Designing an antibody Fv against a Clostridium paraputrificum head-tail connector protein

The target is a head-tail connector protein from Clostridium paraputrificum, or possibly one domain of it. The Fv sits on a mostly helical surface that includes a short turn between helices and a loop near the C-terminus.

Target sequence: MNIPKELIEEIKDYLNVYDEKDEVIENIILEAQIYIDTTVGEAYKNNEKKSRLAKVLLKKLCSDLYDNRSMNITSQVKRDTIAQTILDALSLESEGEYV

Starting Fv: VH: EVQLVQSGAEVKKPGASVKVSCKASGYIISQRFMYWVRQAPGQGLEWIGEILSEPDYKNFNEKFKSRATLTVDTSTSTAYLELSSLRSEDTAVYYCARGQGMAYWGQGTLVTVSS VL: DIQMTQSPSSLSASVGDRVTITCKASQNIYSYLAWFQQKPGKAPKGLIRSASTLQSGVPSRFSGSGSGTDFTLTISSLQPEDFATYYCQQDRSLQDTFGQGTKVEIK

Folding the sequences together gives this model.
């Protein structure tokens, strides 16, 4: 997976860390994006609405990872009702009350 | 047994604002999408927008984006649609809806805009 | 915006008939299509989501099929309570759009 420069800059702006190394931000984006895609699949990417919602989650996960670089993303998301609500909305197979 | 109960009919003059409420029972309103749709007399359905208040996510029909405000008051389990700068063509029944694929709808609120 | 065009605009059928309503999208919407039923004087309700997934509590005589641009709602054996207007809706784009509706009248 190649992380576009535009996305690196967008995340830096969101985090207000423009002086951070691109590699640090790229690795955080990669970890968060892989987690989303392995959790709900990639079908959401063909939906404009779901893609916009997925970026909201990506930014949230990147912020959490940047603030707590030793944190396990899987453990964090399981305890995060906001993250779970978005993950349910991204899934085509969701039957939950979150969508 | 989730129910959506909307506020009563309103009559407004052009240029005014209206605030339609949609009270939800039986779930946590801030953690679920609420959709808003309207239907002019004798016409089809028109999507207005949607809100998820935790996290703050809103998406609007561009036609309404400058005049519509969507909010949720979690303490009363109530969602609100506010539409400003009303015109006669805004006369419609306004619906809130929820669930995957907008499965469940409120009873509707008739807003009449006339001079 | 993605335009949704329903056919026919109206139809008359007898109880027990198989009824088919079509919905055509102006662009590929994959399977991001829902069907709604609205009886006279009532709010709409969801029938089908994701092109073919039946909503909870909806009778099995209703089914949906299709993907891409061409979609179909089928009522296998029309009942008196199925007299209504049916709408399709896409939510693939940031701008949701509905079809113009199909009115089903009982002969």
């Amino acid at each position: 997976m190649n992380i576009p420069k535009e996305l690196i800059e967008e995340i830096k702006d969101y985090l207000n860390v423009y002086d951070e190394k691109d590699e640090v931000i790229e690795n955080i984006i990669l970890e968060a994006q892989i987690y989303i895609d392995t959790t709900v699949g990639e079908a959401y990417k063909n939906n404009e609405k779901k893609s916009r919602l997925a970026k909201v989650l990506l930014k949230k996960l990147c912020s959490d990872l940047y603030d707590n670089r030793s944190m396990n993303i899987t453990s964090q998301v399981k305890r995060d009702t906001i993250a779970q609500t978005i993950l349910d909305a991204l899934s085509l197979e969701s039957e939950g009350e979150y969508v | 047994e989730v129910q959506l109960v909307q506020s009563g009919a309103e009559v407004k003059k052009p240029g005014a604002s209206v605030k339609v409420s949609c009270k939800a029972s039986g779930y946590i309103i801030s953690q679920r999408f609420m959709y808003w749709v309207r239907q002019a007399p004798g016409q089809g359905l028109e999507w207005i927008g949607e809100i998820l208040s935790e996290p703050d996510y809103k998406n609007f029909n561009e036609k309404f984006k400058s005049r519509a405000t969507l909010t949720v008051d979690t303490s009363t389990s109530t969602a609100y649609l506010e539409l400003s700068s009303l015109r006669s063509e805004d006369t419609a029944v306004y619906y809130c809806a929820r669930g995957q694929g907008m499965a469940y709808w409120g009873q509707g609120t008739l807003v009449t805009v006339s001079s | 915006d993605i335009q949704m065009t329903q056919s026919p605009s109206s139809l008359s059928a007898s109880v027990g008939d198989r009824v088919t309503i079509t919905c055509k999208a102006s662009q590929n919407i994959y399977s991001y299509l829902a069907w709604f039923q609205q009886k006279p004087g009532k709010a709409p309700k969801g029938l089908i989501r994701s092109a073919s997934t039946l909503q909870s509590g909806v009778p099995s005589r209703f089914s949906g099929s299709g993907s891409g641009t061409d979609f179909t709602l089928t009522i296998s054996s029309l009942q008196p309570e199925d007299f209504a207007t049916y709408y399709c809706q896409q939510d693939r784009s940031l701008q949701d759009t509905f079809g113009q509706g199909t009115k089903v009248e009982i002969k």

Nothing here has been measured, and all structures and effects on binding come from computation. Fv residues are labelled heavy or light, and numbering is sequential along each chain. Each variant is built on the running best, initially the starting Fv, and compared with it.

1. With heavy Y27L applied, binding to the target is predicted to be maintained. Neither tyrosine nor leucine holds a lasting contact from this CDR-H1 position, so the ring appears dispensable. Heavy Q100 adds a hydrogen bond to the backbone of target G96 without evident benefit. The edit is not kept.

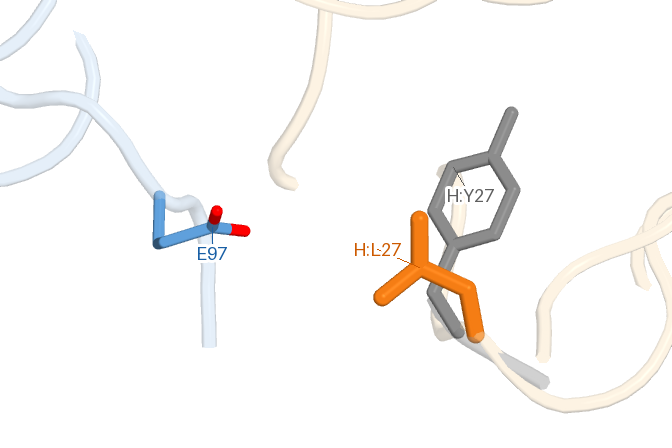
Heavy Y27L near target E97, with the old side chain gray, the new one orange and the target's residues blue. Each close-up shows one of several predicted models, with close polar atoms joined by dashes; the discussion ignores those that don't recur across predictions.

2. As far as modelled binding goes, heavy Y57R + light R92S is severely detrimental. In CDR-H2, heavy Y57 lies against target R52 and L53, while light R92 in CDR-L3 hydrogen-bonds to the backbone of target N46 and E48. The variant docks differently, with heavy R57 pairing with target E26 and light S92 disengaged. Repulsion from target R52 and the loss of the light-chain arginine could both contribute. Neither edit is kept.

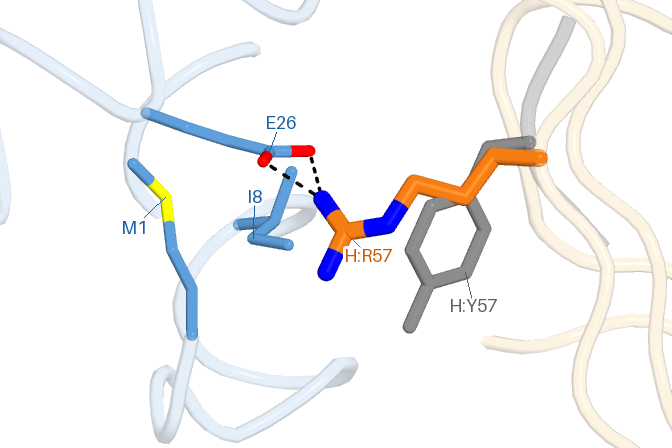
Heavy Y57R, with the old binder laid onto the new pose and target M1, I8 and E26 drawn.

3. Against the target, the heavy E50L + light D91P form is predicted to perform far worse than the running best. Leucine at heavy 50 in CDR-H2 still touches target K49 but cannot make the glutamate's salt bridge. Proline at light 91 in CDR-L3 preserves the backbone hydrogen bond to target N47, though other hydrogen bonds shift. Removing a countercharge from the lysine is a plausible cause, as is proline constraining the loop. Both edits are dropped.

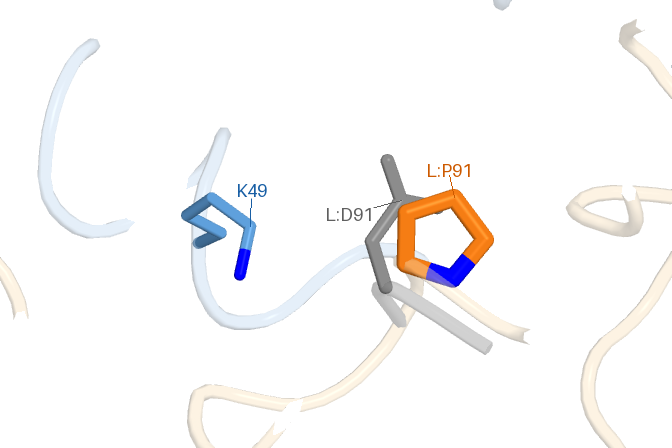
Light D91P, shown with target K49.

4. Status of light Y30T: predicted affinity diminished versus the running best. The CDR-L1 tyrosine rests on target N46, which the shorter threonine does not engage. Neighbouring light Y32 also loses its hold on that asparagine, suggesting that the ring at light 30 steadies this edge of the interface. New contacts elsewhere do not compensate, and the tyrosine stays.

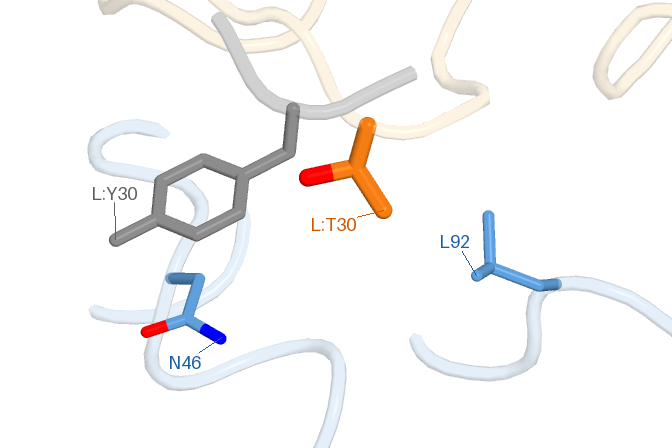
Light Y30T, shown with target N46 and L92.

5. With light S93T applied, binding is expected to hold steady. The CDR-L3 serine only grazes target E48 and K49, whereas threonine, with its extra methyl group, settles against target E48. That added contact seems to be worth little, and the edit is not adopted.

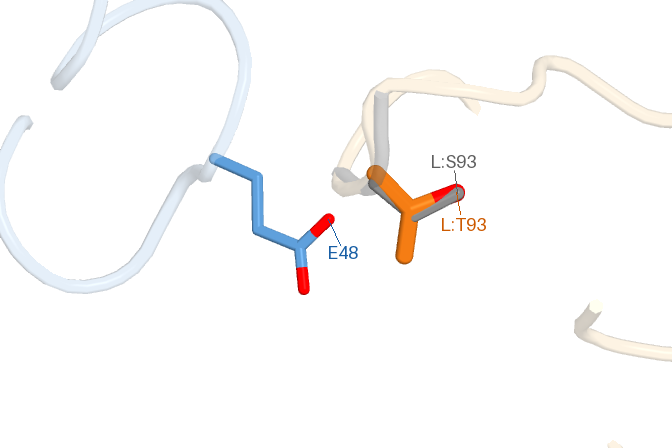
Light S93T beside target E48.

6. As far as binding the target goes, light R49N is computed to be neutral. This framework arginine just brushes target L92 and S94, and asparagine makes no persistent contact, so there is probably little to lose in this design. The arginine is retained.

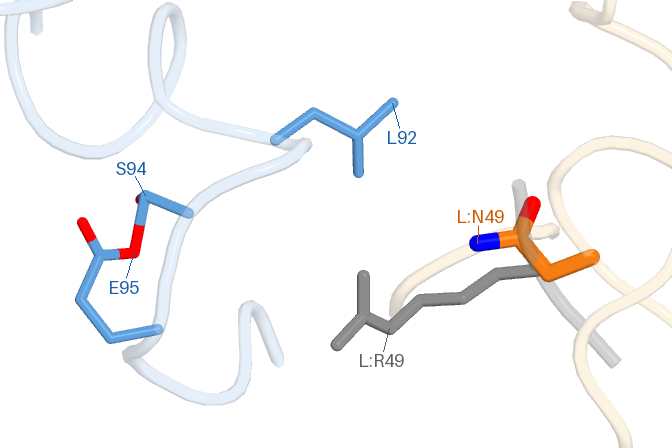
Light R49N, shown with target L92, S94 and E95.

7. The heavy R32L + heavy Q100L form is predicted to bind worse than the running best. In CDR-H1, heavy 32 trades a glancing contact with target Y98 for packing against target T85. In CDR-H3, heavy Q100 touches and hydrogen-bonds to target S94, while leucine there finds no stable partner. A polar amide likely suits this target loop better, although the paired edits leave the cause open. Neither is kept.

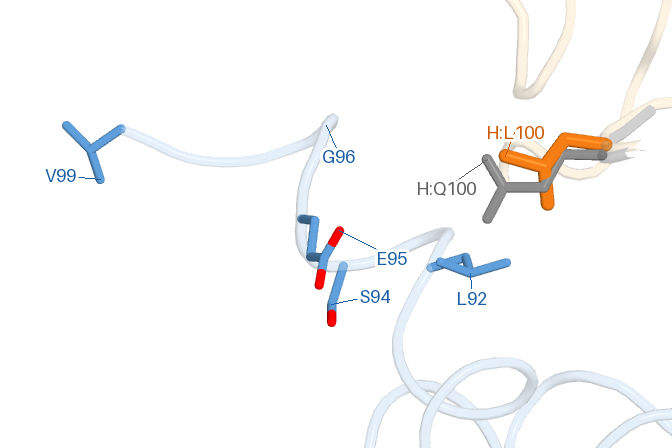
Heavy Q100L, shown with target L92, S94, E95, G96 and V99.

8. Status of light R92D: predicted affinity greatly diminished versus the running best. The arginine hydrogen-bonds to the backbone of target N46, and its own backbone pairs with that of target E48. The variant cannot be placed reliably on the target, so its contacts are unknown. Aspartate lacks arginine's reach and side-chain hydrogen-bond donors, and it may be repelled by target E48. The edit is rejected.

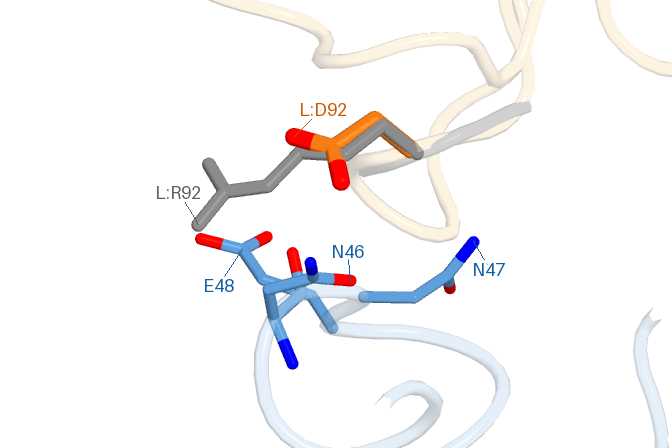
Light R92D, with the variant laid onto the earlier design's pose beside target N46, N47 and E48.

9. With heavy Y57M applied, predicted binding is enhanced. Methionine covers target R52 and L53 as the tyrosine does, but the surroundings adjust. Heavy W47 and N59 close onto target K49, and heavy N59 hydrogen-bonds to target R52. Some contacts lapse, including heavy F33 with target L53 and the bond from the heavy K58 backbone to target R52. A flexible nonpolar side chain may let this region seat better than a rigid ring does. This variant becomes the running best.

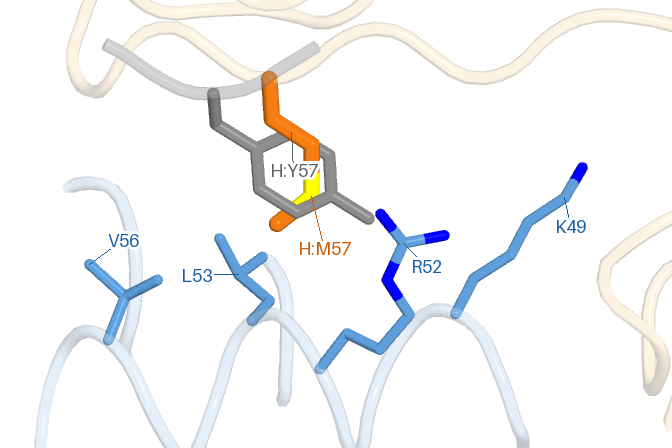
Heavy Y57M among target K49, R52, L53 and V56.

10. For modelled binding, light D96E is neutral. Either acid at this CDR-L3 position forms a salt bridge with target K49, which suggests that charge matters more than length. Heavy F33 gains packing as heavy W47 and N59 lose theirs. The aspartate stays.

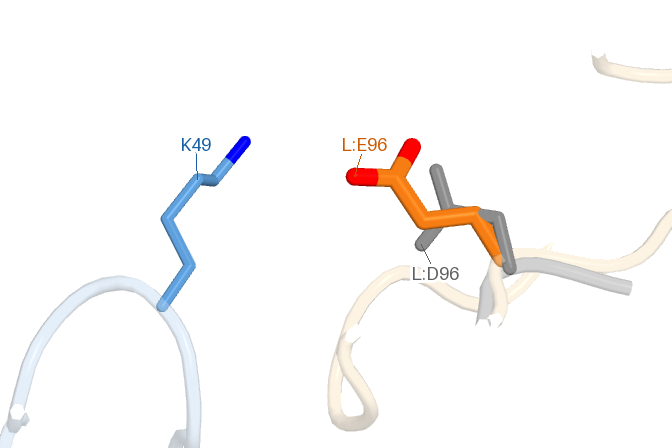
Light D96E beside target K49.

11. Against the target, the heavy I28V form is expected to perform on a par with the running best. This CDR-H1 residue has no sustained contact before or after, so trimming it by one carbon presumably goes unnoticed at the interface. The edit is not carried forward.

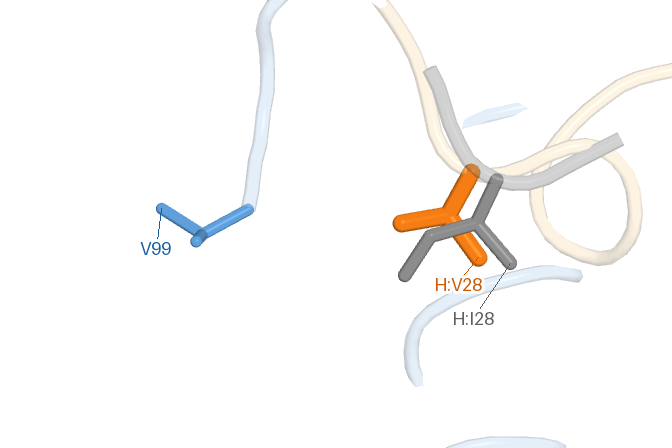
Heavy I28V, shown with target V99.

12. Status of light Y32W: computed affinity improved over the running best. The CDR-L1 tyrosine lies against target N46, N47 and K50 and hydrogen-bonds to the backbone of target A43. Tryptophan hydrogen-bonds to target N46 instead and spreads across target A43, N47, K50 and L92. The larger ring probably fills the space between these separate stretches of the target more fully while still offering a donor. The heavy chain also gains contacts, including heavy Y27 with target Y98. The edit joins heavy Y57M in the running best.

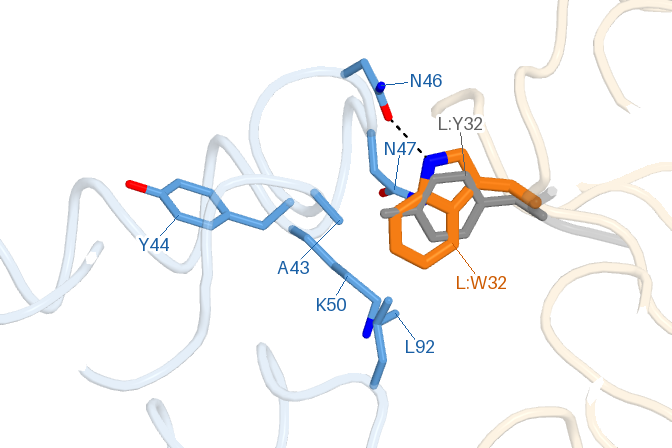
Light Y32W among target A43, Y44, N46, N47, K50 and L92.

13. With heavy Y27V + light L94E applied, binding is predicted to strengthen. Like the leucine it replaces in CDR-L3, light E94 touches target E48 and bonds to it through its own backbone. It also turns simple packing against target R52 into a salt bridge, which may outweigh the like charge of target E48 nearby. Heavy 27 shifts from target Y98 to E97, heavy R98 gains a salt bridge with that glutamate, and light R49 bonds to the backbone of target S94. Either edit could account for the gain, and both enter the running best.

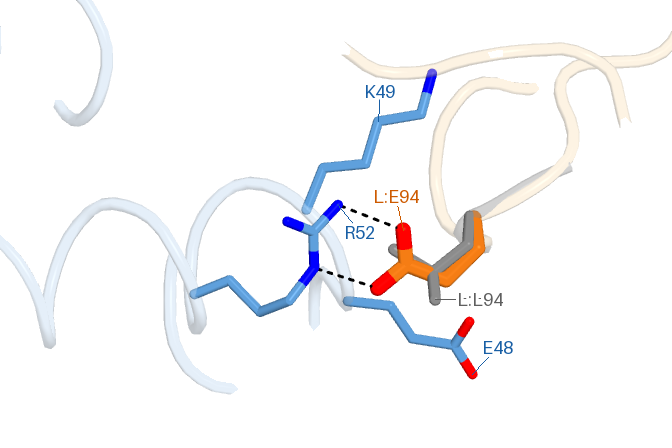
Light L94E beside target E48, K49 and R52.

14. As far as predicted binding goes, heavy Q31N is neutral. Both amides merely skim target T85 and D88 from CDR-H1, and asparagine also brushes target E97. The position appears peripheral, and the glutamine remains.

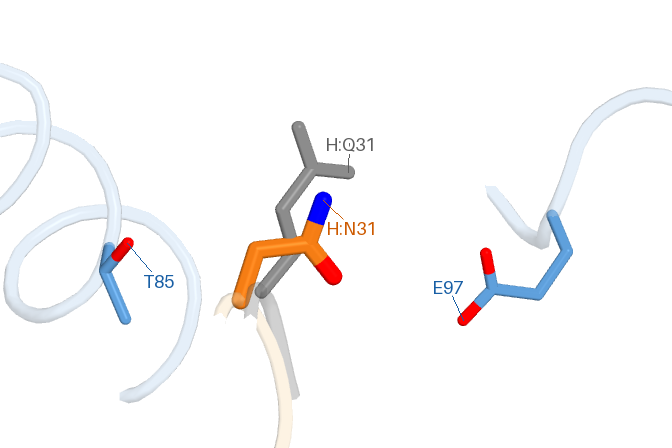
Heavy Q31N, shown with target T85 and E97.

15. The heavy Y104L + light R92Y form is modelled as binding worse than the running best. Heavy 104 in CDR-H3 has no regular contact in either form. Light Y92 lies along target N46, N47 and E48 and keeps the backbone pairing, but it loses the arginine's hydrogen bond to the target N46 backbone and the salt bridge that the arginine now makes with target E48. Heavy V2 and V27 also leave target E97. A preference for arginine fits the other variants at light 92, though heavy Y104L may contribute indirectly. Neither edit is kept.

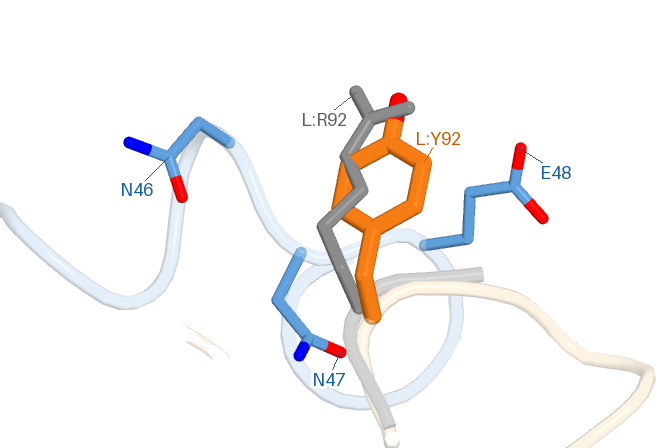
Light R92Y beside target N46, N47 and E48.

16. Status of heavy N59A: predicted affinity retained from the running best. Alanine at this CDR-H2 position still touches target K49 but gives up the hydrogen bond to target R52. The heavy K58 backbone bonds to that arginine instead, which may cover the loss. The edit is not adopted.

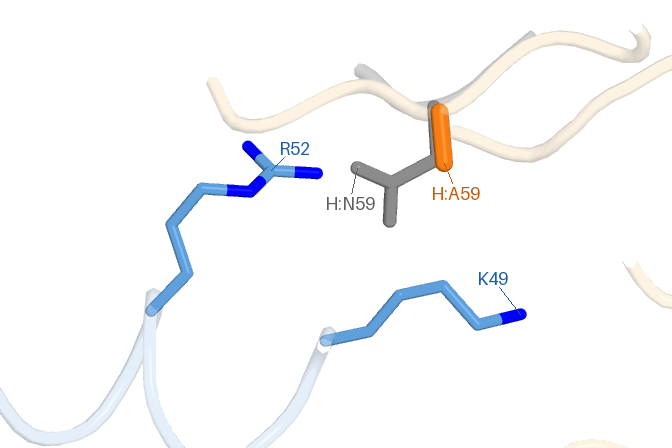
Heavy N59A beside target K49 and R52.

17. With heavy N59D applied, binding is expected to stay about the same. Aspartate keeps the contact with target K49 and converts the hydrogen bond with target R52 into a salt bridge. Light E94 already pairs with that arginine, so another acid may add little. The asparagine stays.

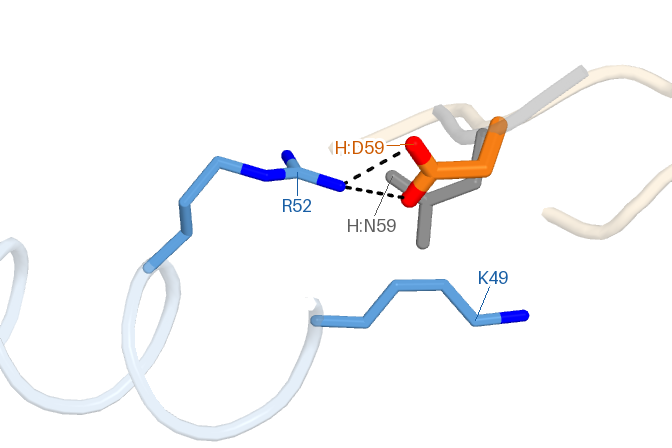
Heavy N59D beside target K49 and R52.

The best design overall carries heavy Y27V + heavy Y57M + light Y32W + light L94E. It is predicted to bind far better than the starting Fv, and its interface is modelled with confidence.

Final Fv: VH: EVQLVQSGAEVKKPGASVKVSCKASGVIISQRFMYWVRQAPGQGLEWIGEILSEPDMKNFNEKFKSRATLTVDTSTSTAYLELSSLRSEDTAVYYCARGQGMAYWGQGTLVTVSS VL: DIQMTQSPSSLSASVGDRVTITCKASQNIYSWLAWFQQKPGKAPKGLIRSASTLQSGVPSRFSGSGSGTDFTLTISSLQPEDFATYYCQQDRSEQDTFGQGTKVEIK

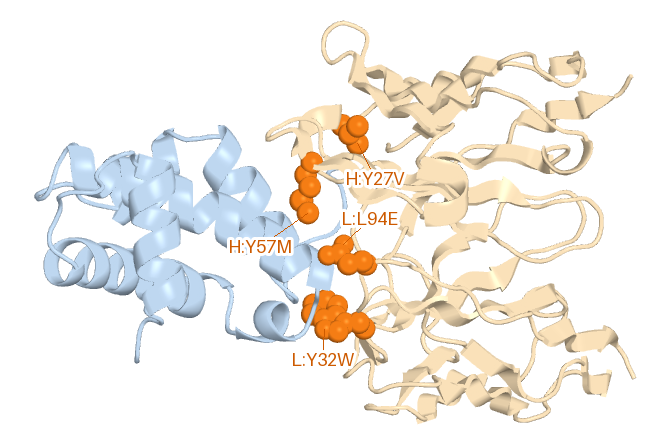
The whole final complex, with the target pale blue, the binder pale orange and the side chains that differ from the start as orange spheres.

The predictions favor a binder that complements the charges on target E48, K49 and R52. That means acids at heavy 50 and light 96 for target K49, with either length tolerated at light 96, and arginine at light 92 for target E48 and the nearby backbone. Glutamate at light 94 appears to suit target R52, though its benefit cannot be separated from that of valine at heavy 27.

Around those charges, the predictions favor tryptophan at light 32 between target N47, K50 and L92, tyrosine at light 30 over target N46, and flexible, nonpolar methionine at heavy 57 against target R52 and L53. Heavy L52 and P55, neither of them varied, cover the neighbouring helical surface, while polar heavy Q100 bonds to the backbone of target D88, A89 and S91.

The clearest things to avoid are an acid at light 92 and a short side chain at light 30. Paired edits also caution against leucine at heavy 32, 50 or 100, arginine at heavy 57, proline at light 91, and serine or tyrosine at light 92. The changes tried at heavy 28, 31 and 59 and at light 49 and 93 make little difference to predicted binding, even when they add a contact or a salt bridge.